Scientist: Let's start with the target, a YgiT-type zinc finger protein from Candidatus Woesearchaeota archaeon, possibly one domain of it. Target sequence: MKKCYICGKGELKKKIIPYKLYGIEVGKYKGEKCTKCGEVFYSEEEVDRMTKRVKELGLWGLETKTKVTKVGNSLDIRINKKIVEFLNIKQGEEVTIYPESKGKLVITI

The binder is a nanobody, and I number both chains sequentially as shown. Starting binder: QVQLQESGGGLVQPGGSLRLSCAASGSLFRFLITGWYRQPPGKQREWVATIYFYGVKLYADSVKGRFAISRDNAKNTVYLQMNDLKPEDTAVYYCNARSDYTESWGQGTQVTVSS

The two are predicted to dock like this:
Amino acid sequence: MKKCYICGKGELKKKIIPYKLYGIEVGKYKGEKCTKCGEVFYSEEEVDRMTKRVKELGLWGLETKTKVTKVGNSLDIRINKKIVEFLNIKQGEEVTIYPESKGKLVITI
Amino acid sequence: QVQLQESGGGLVQPGGSLRLSCAASGSLFRFLITGWYRQPPGKQREWVATIYFYGVKLYADSVKGRFAISRDNAKNTVYLQMNDLKPEDTAVYYCNARSDYTESWGQGTQVTVSS
């Protein structure tokens, strides 16, 4: 049996590992998991399969840019469809908005 | 675009350890794929390790079992812990951060493994 490449103390066990991202099931992937530190090692082929699935699920590239727009006497920020779907925001939903710093606005759903 | 600055390089004896850090400034670091590359003297830049924004890690075969990549999104920093260093690990180490739309490189930090 192989020793863990990270801690050097545990043994690597082959497992099929359910993988979740942001609480969403991405799939099950073959990996080798350390019995001591819990680190998991995947082949490049498995990582490619993971990446493809992450993109299909809309979990890839959630960074977006938008322009501030003016509506009446106030300013609006359009939330990109990808982020709306990820956060499951509904029309009419109440959110909390506050500045965290001079350059950072937080919206709590 | 993020701006990247590596640190932690230096001179170390074979078998020793170093921890490289790469501090990012600018936009949303947590959504980027980050990693380390190195350029040995007189050779082309080669891939070392990658950490995806979703936490999955990949390593080049030459460093598996000796190096560990990690990152701290709160500090916008990616790390490379290098253990059991060998003379062939001597190189300028570069941090990389990328998305589908952007790619940024640091200026590099020298690692020298020598008696």

How does this design sit?

Colleague: Mostly on its CDR2. Binder Y54 makes a backbone H-bond to target Y19, its side chain H-bonds to target T51, and its ring lies against target Y19, L21 and W60. Y52 and F53 also meet W60, V56 and L58 cover the target's V47 region, and K57 forms a salt bridge with target E39. From CDR1, I33 touches W60 while L28 and F31 rest on target E63. From CDR3, D100 H-bonds to W60. All of this, and every effect on binding we discuss, is a structure prediction model's reasonable guess, not a measurement.

Scientist: Y59, at the end of CDR2, leans on target F41. Is the Y59W variant predicted to be preferred over the template?

Colleague: No; neither is predicted to bind better, so Y59 stays. W59 still covers F41 and also reaches target I6. The larger ring finds more surface, but apparently not surface that matters much.

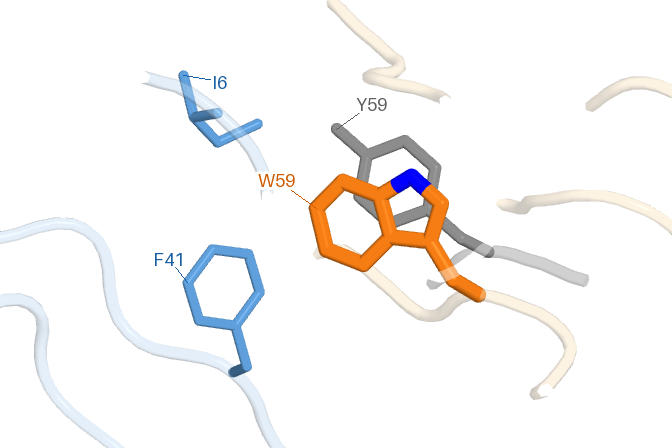
Close-up of Y59W near target residues I6 and F41, with the old side chain in gray, the new one in orange and the target's residues in blue. Each close-up shows one of several predicted models, with close polar atoms joined by dashes; the text counts only contacts that most of the models share.

Scientist: Next is Y54, in the middle of CDR2. Does Y54E give the target a stronger partner than the template?

Colleague: No, a weaker one, by prediction, and the template is kept. Y54 has its two H-bonds and its packing on target Y19, L21 and W60; with E54 the model finds no placement it trusts. A likely reason is that a charged, non-aromatic side chain is a poor substitute for a ring among those largely hydrophobic neighbors.

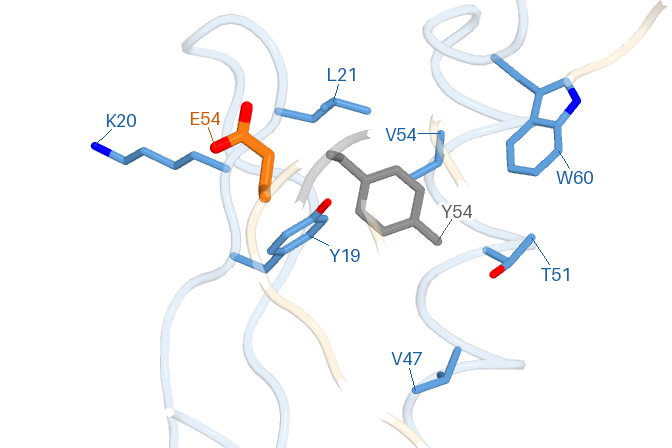
Close-up of Y54E with target residues Y19, K20, L21, V47, T51, V54 and W60.

Scientist: In CDR3, D100 H-bonds to target W60. Would D100M make the binder better?

Colleague: Probably, yes; it is predicted to bind better, and M100 joins the template. The H-bond gives way to packing on W60, and L28 now also rests on target K65. There are losses too: Y54 no longer touches W60, and A68 leaves target I6. My inference is that an uncharged, nonpolar side chain suits the broad aromatic face of W60 better than an acid does.

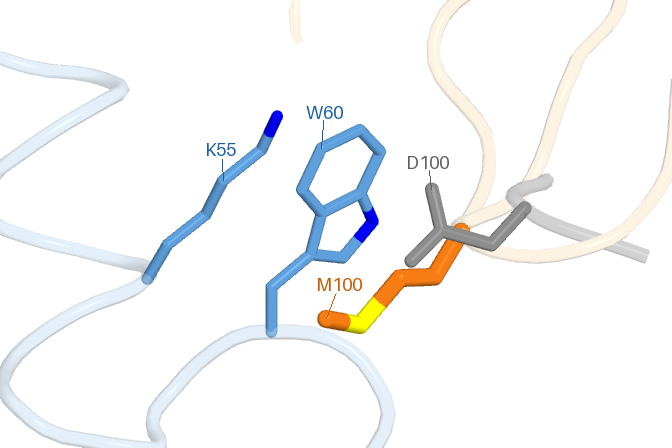
Close-up of D100M with target residues K55 and W60.

Scientist: Now four mutations at once: I33L in CDR1, Y54T in CDR2, and R98Q and Y101F in CDR3. Is this variant expected to be preferred over the template?

Colleague: No, the template is predicted to bind far better, and it stays. I33 packs on target W60, and Y54 now covers target Y19, L21, M50 and V54 besides its H-bonds. R98 only grazes W60, and Y101 has no lasting contact. The variant gets no reliable pose. Losing the Y54 ring may contribute, but the four changes can't be separated here.

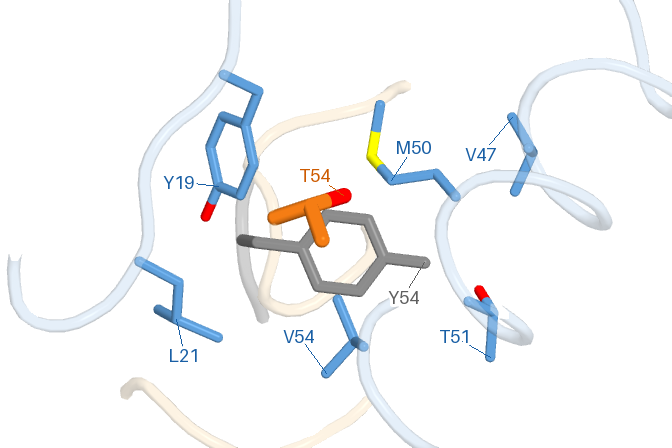
Close-up of Y54T with target residues Y19, L21, V47, M50, T51 and V54.

Scientist: F53, beside Y54, sits against target L21 and W60. Could you check whether F53L gives the target a stronger partner?

Colleague: No, a much weaker one, as modelled, so F53 remains. No dependable placement emerges for L53. Leucine is still hydrophobic, so greasiness alone doesn't seem to be enough; the likely loss is the flat aromatic ring facing W60.

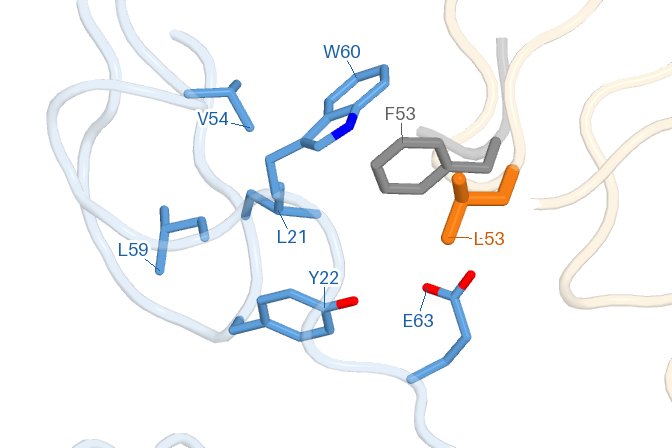
Close-up of F53L with target residues L21, Y22, V54, L59, W60 and E63.

Scientist: Back to position 54, this time with a hydrophobic side chain that has no ring. Would Y54L make the binder better?

Colleague: Probably not; it looks far worse in the predictions, and Y54 is retained. Y54 contacts target Y19, L21, M50 and V54 and H-bonds to T51, whereas the L54 variant has no pose worth trusting. Leucine can't make the side-chain H-bond and lacks the ring; this variant alone doesn't say which loss matters more.

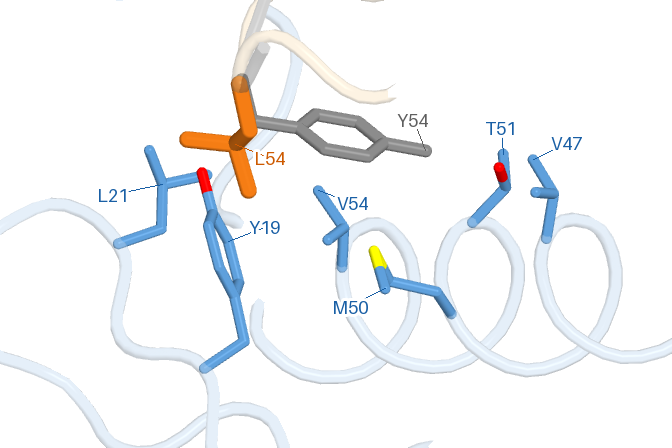
Close-up of Y54L, laid onto the earlier design's pose, with target residues Y19, L21, V47, M50, T51 and V54.

Scientist: L58, late in CDR2, covers target E44 and V47. Is L58H predicted to be preferred over the template?

Colleague: No, the template is predicted to bind better, so L58 stays. H58 keeps both contacts and even adds a side-chain H-bond to the backbone of E44, but V56 next door loses its contact with V47. Perhaps a polar ring is a poorer match for V47 than leucine, and the new H-bond doesn't make up for it.

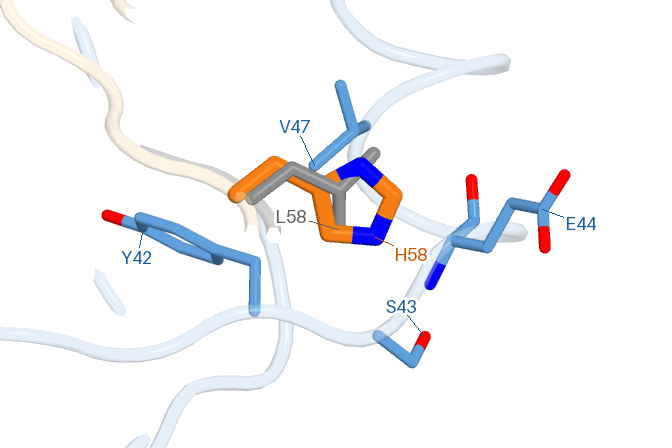
Close-up of L58H with target residues Y42, S43, E44 and V47.

Scientist: Another group: S27A and L28Y in CDR1, with R98S and Y101L in CDR3. Does the set give the target a stronger partner?

Colleague: No, a far weaker one, by prediction, and none of the four is adopted. L28 rests on target E63 and K65, R98 only brushes W60, and S27 and Y101 have no steady contact. The model can't place the variant with confidence. Those modest contacts don't explain so large a drop, and nothing here isolates a culprit.

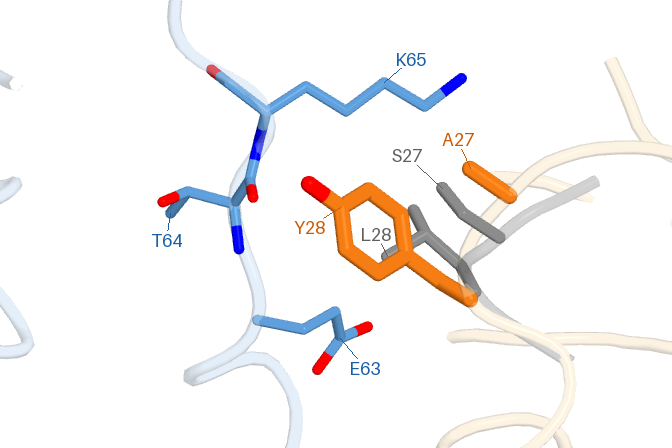
Close-up of L28Y and S27A, laid onto the earlier design's pose, with target residues E63, T64 and K65.

Scientist: Then V56M and L58N in CDR2, with S99Q and Y101D in CDR3. Would these make the binder better?

Colleague: Probably not; the variant looks far worse in the model, and the template is unchanged. V56 packs on target Y42, V47 and M50, and L58 on E44 and V47; S99 and Y101 do little. No convincing pose comes back. Polar N58 may suit V47 badly, but the blame could lie with any of the four.

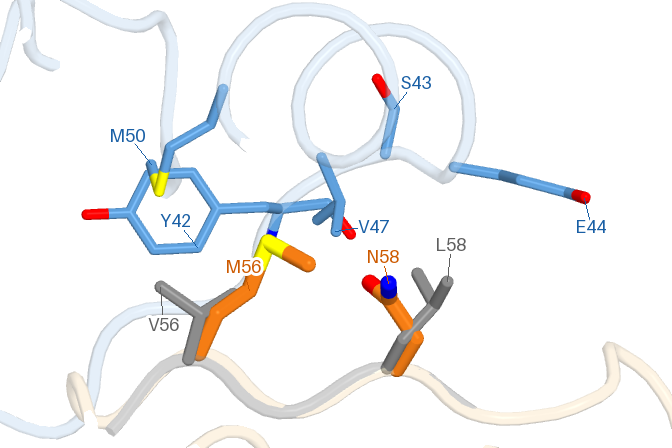
Close-up of V56M and L58N, laid onto the earlier design's pose, with target residues Y42, S43, E44, V47 and M50.

Scientist: Next, L28T, R30S and L32V in CDR1, together with Y54F in CDR2. Is this variant expected to be preferred over the template?

Colleague: Yes, it is predicted to bind far better, and all four mutations are carried forward. S30 gains a side-chain H-bond to the backbone of target E63, where R30 had no steady contact. V32 now reaches W60. F54 keeps its backbone H-bond and its packing on Y19 and L21, but loses the H-bond to T51. T28 touches less than L28 did. Elsewhere, Y52 regains W60, F53 meets V54, N76 H-bonds to K65, and F31 leaves E63. The new CDR1 contacts plausibly help, though the gain belongs to the set.

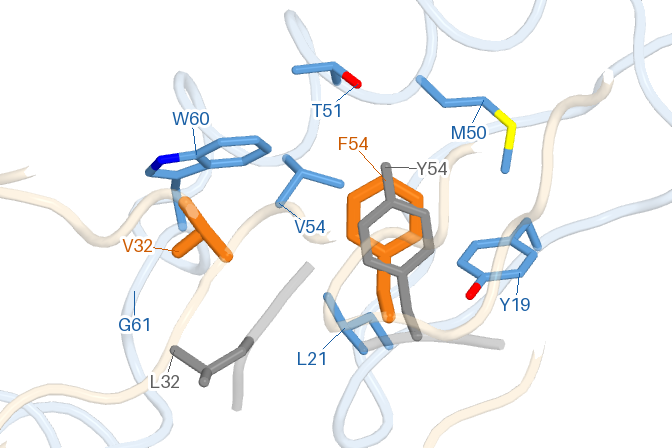
Close-up of Y54F and L32V with target residues Y19, L21, M50, T51, V54, W60 and G61.

Scientist: I33 in CDR1 still packs on target W60. Does I33M give the target a stronger partner?

Colleague: No, an equivalent one, as predicted, so I33 stays. M33 packs on W60 just as I33 does. Both are nonpolar and similar in bulk, which probably makes them interchangeable.

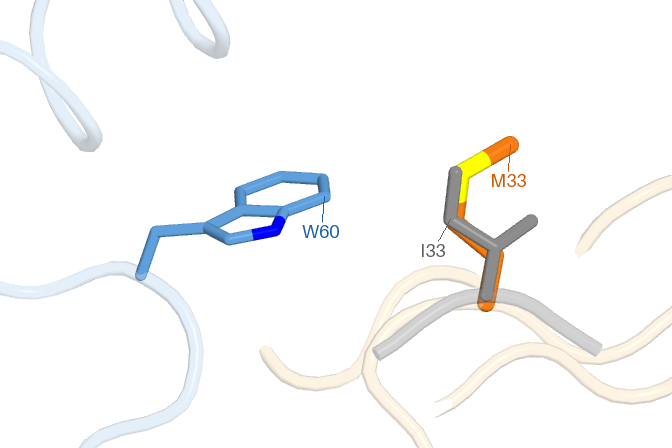
Close-up of I33M with target residue W60.

Scientist: And four together: F29S, S30T and I33L in CDR1, plus F54M in CDR2. Would they make the binder better?

Colleague: Probably not; the variant looks far worse by prediction, and the template holds. F29 only skims target K65, but S30 holds E63, I33 packs on W60, and F54 covers Y19 and L21. The model gives no firm pose. Losing the ring at 54 is a fair suspect, given Y54L, but it isn't isolated here.

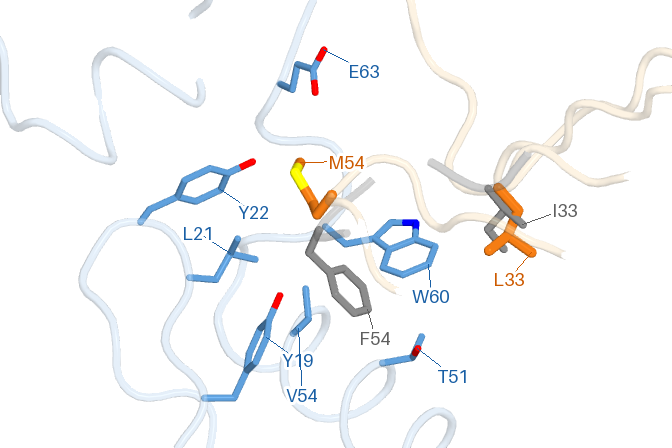
Close-up of F54M and I33L, laid onto the earlier design's pose, with target residues Y19, L21, Y22, T51, V54, W60 and E63.

Scientist: M100 in CDR3 now packs on target W60 and G61. Is M100I predicted to be preferred over the template?

Colleague: No; neither is predicted to bind better, and M100 is kept. I100 only lightly touches W60, G61 and K82. Those thinner contacts don't explain the tie, though both side chains are nonpolar.

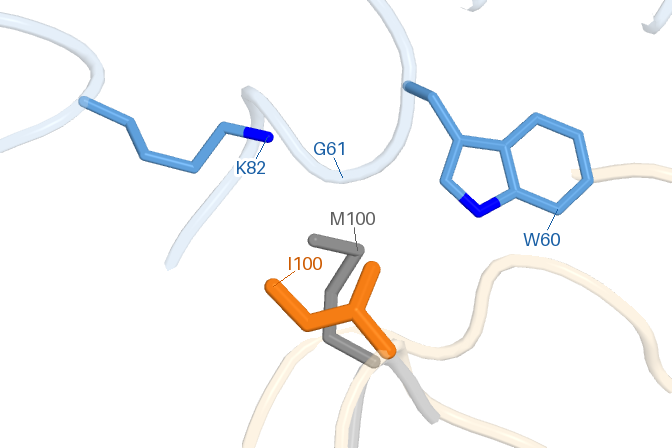
Close-up of M100I with target residues W60, G61 and K82.

Scientist: T28, in CDR1, lies at the edge near target K65. Does T28H give the target a stronger partner?

Colleague: No, an equivalent one, by prediction, so T28 stays. Both side chains make only slight contact with K65, so the swap probably has little to act on.

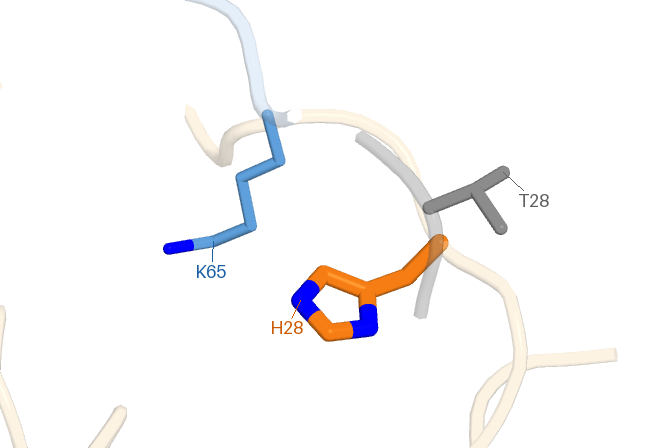
Close-up of T28H with target residue K65.

Scientist: Position 54 once more, now from F54. Would F54S make the binder better?

Colleague: Probably not; it looks far worse in the predictions, and F54 remains. F54 packs on target Y19 and L21, and with S54 no trustworthy pose is left. Serine is small and polar, so it likely leaves that hydrophobic surface uncovered.

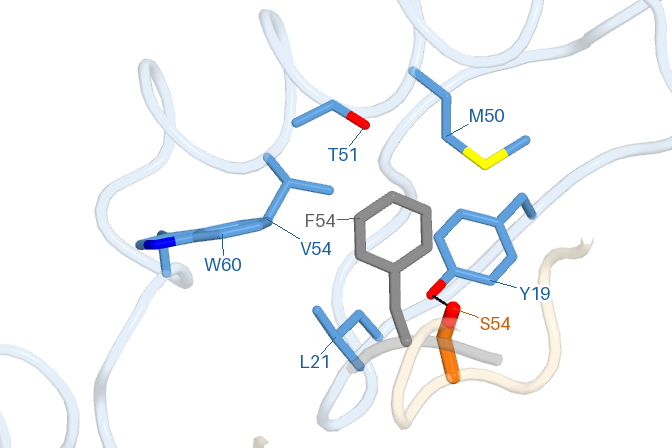
Close-up of F54S with target residues Y19, L21, M50, T51, V54 and W60.

Scientist: Last, V56 in CDR2 packs on target Y19, Y42, V47 and M50. Is V56P expected to be preferred over the template?

Colleague: Yes, it is predicted to bind better, and P56 is adopted. P56 keeps Y42, V47 and M50 but gives up Y19, while F54 gains T51. The contacts alone don't account for the gain; proline's stiffer backbone might help hold the loop in shape.

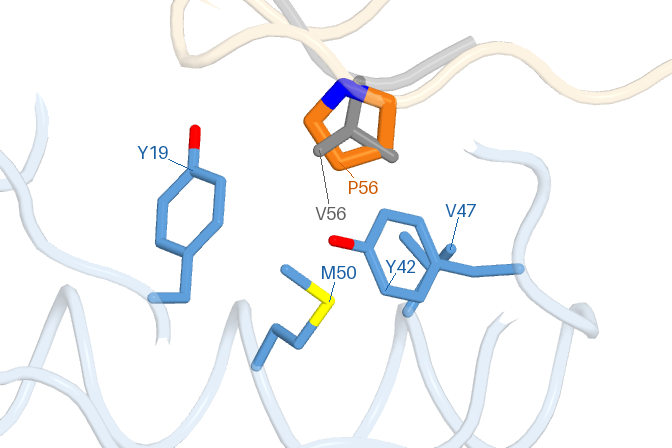
Close-up of V56P with target residues Y19, Y42, V47 and M50.

Scientist: So where does that leave us?

Colleague: With that last variant as the overall best, predicted to bind far better than the start. It carries L28T, R30S, L32V, Y54F, V56P and D100M. Final binder: QVQLQESGGGLVQPGGSLRLSCAASGSTFSFVITGWYRQPPGKQREWVATIYFFGPKLYADSVKGRFAISRDNAKNTVYLQMNDLKPEDTAVYYCNARSMYTESWGQGTQVTVSS

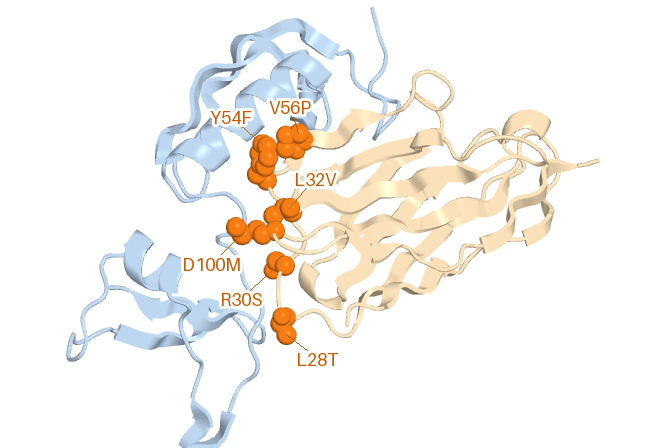
The whole final complex, with the target in pale blue, the binder in pale orange and the side chains that differ from the start as orange spheres.

Scientist: What does this target want from a binder, then?

Colleague: The predictions favor a CDR2 that presents aromatic rings to a hydrophobic patch. Position 54 needs one, over target Y19 and L21: tyrosine and phenylalanine both serve, while glutamate, leucine and serine each fail alone. Position 53 wants phenylalanine against L21 and W60; leucine isn't enough. Position 58 favors leucine over V47, with histidine predicted worse. At 56, proline is favored over valine.

Around W60, nonpolar side chains do well: isoleucine or methionine at 33, and methionine or isoleucine at 100, rather than aspartate. S30 and V32 look helpful beside E63 and W60, but they arrived together with other changes. K57 keeps its salt bridge with E39 throughout, though no variant tests it. Positions 28 and 59 tolerate the single swaps tried, so they offer little leverage.

What to avoid is replacing the rings at 53 or 54 with something smaller, non-aromatic or charged, and trusting one added H-bond to make up for a poorer hydrophobic fit, as L58H shows.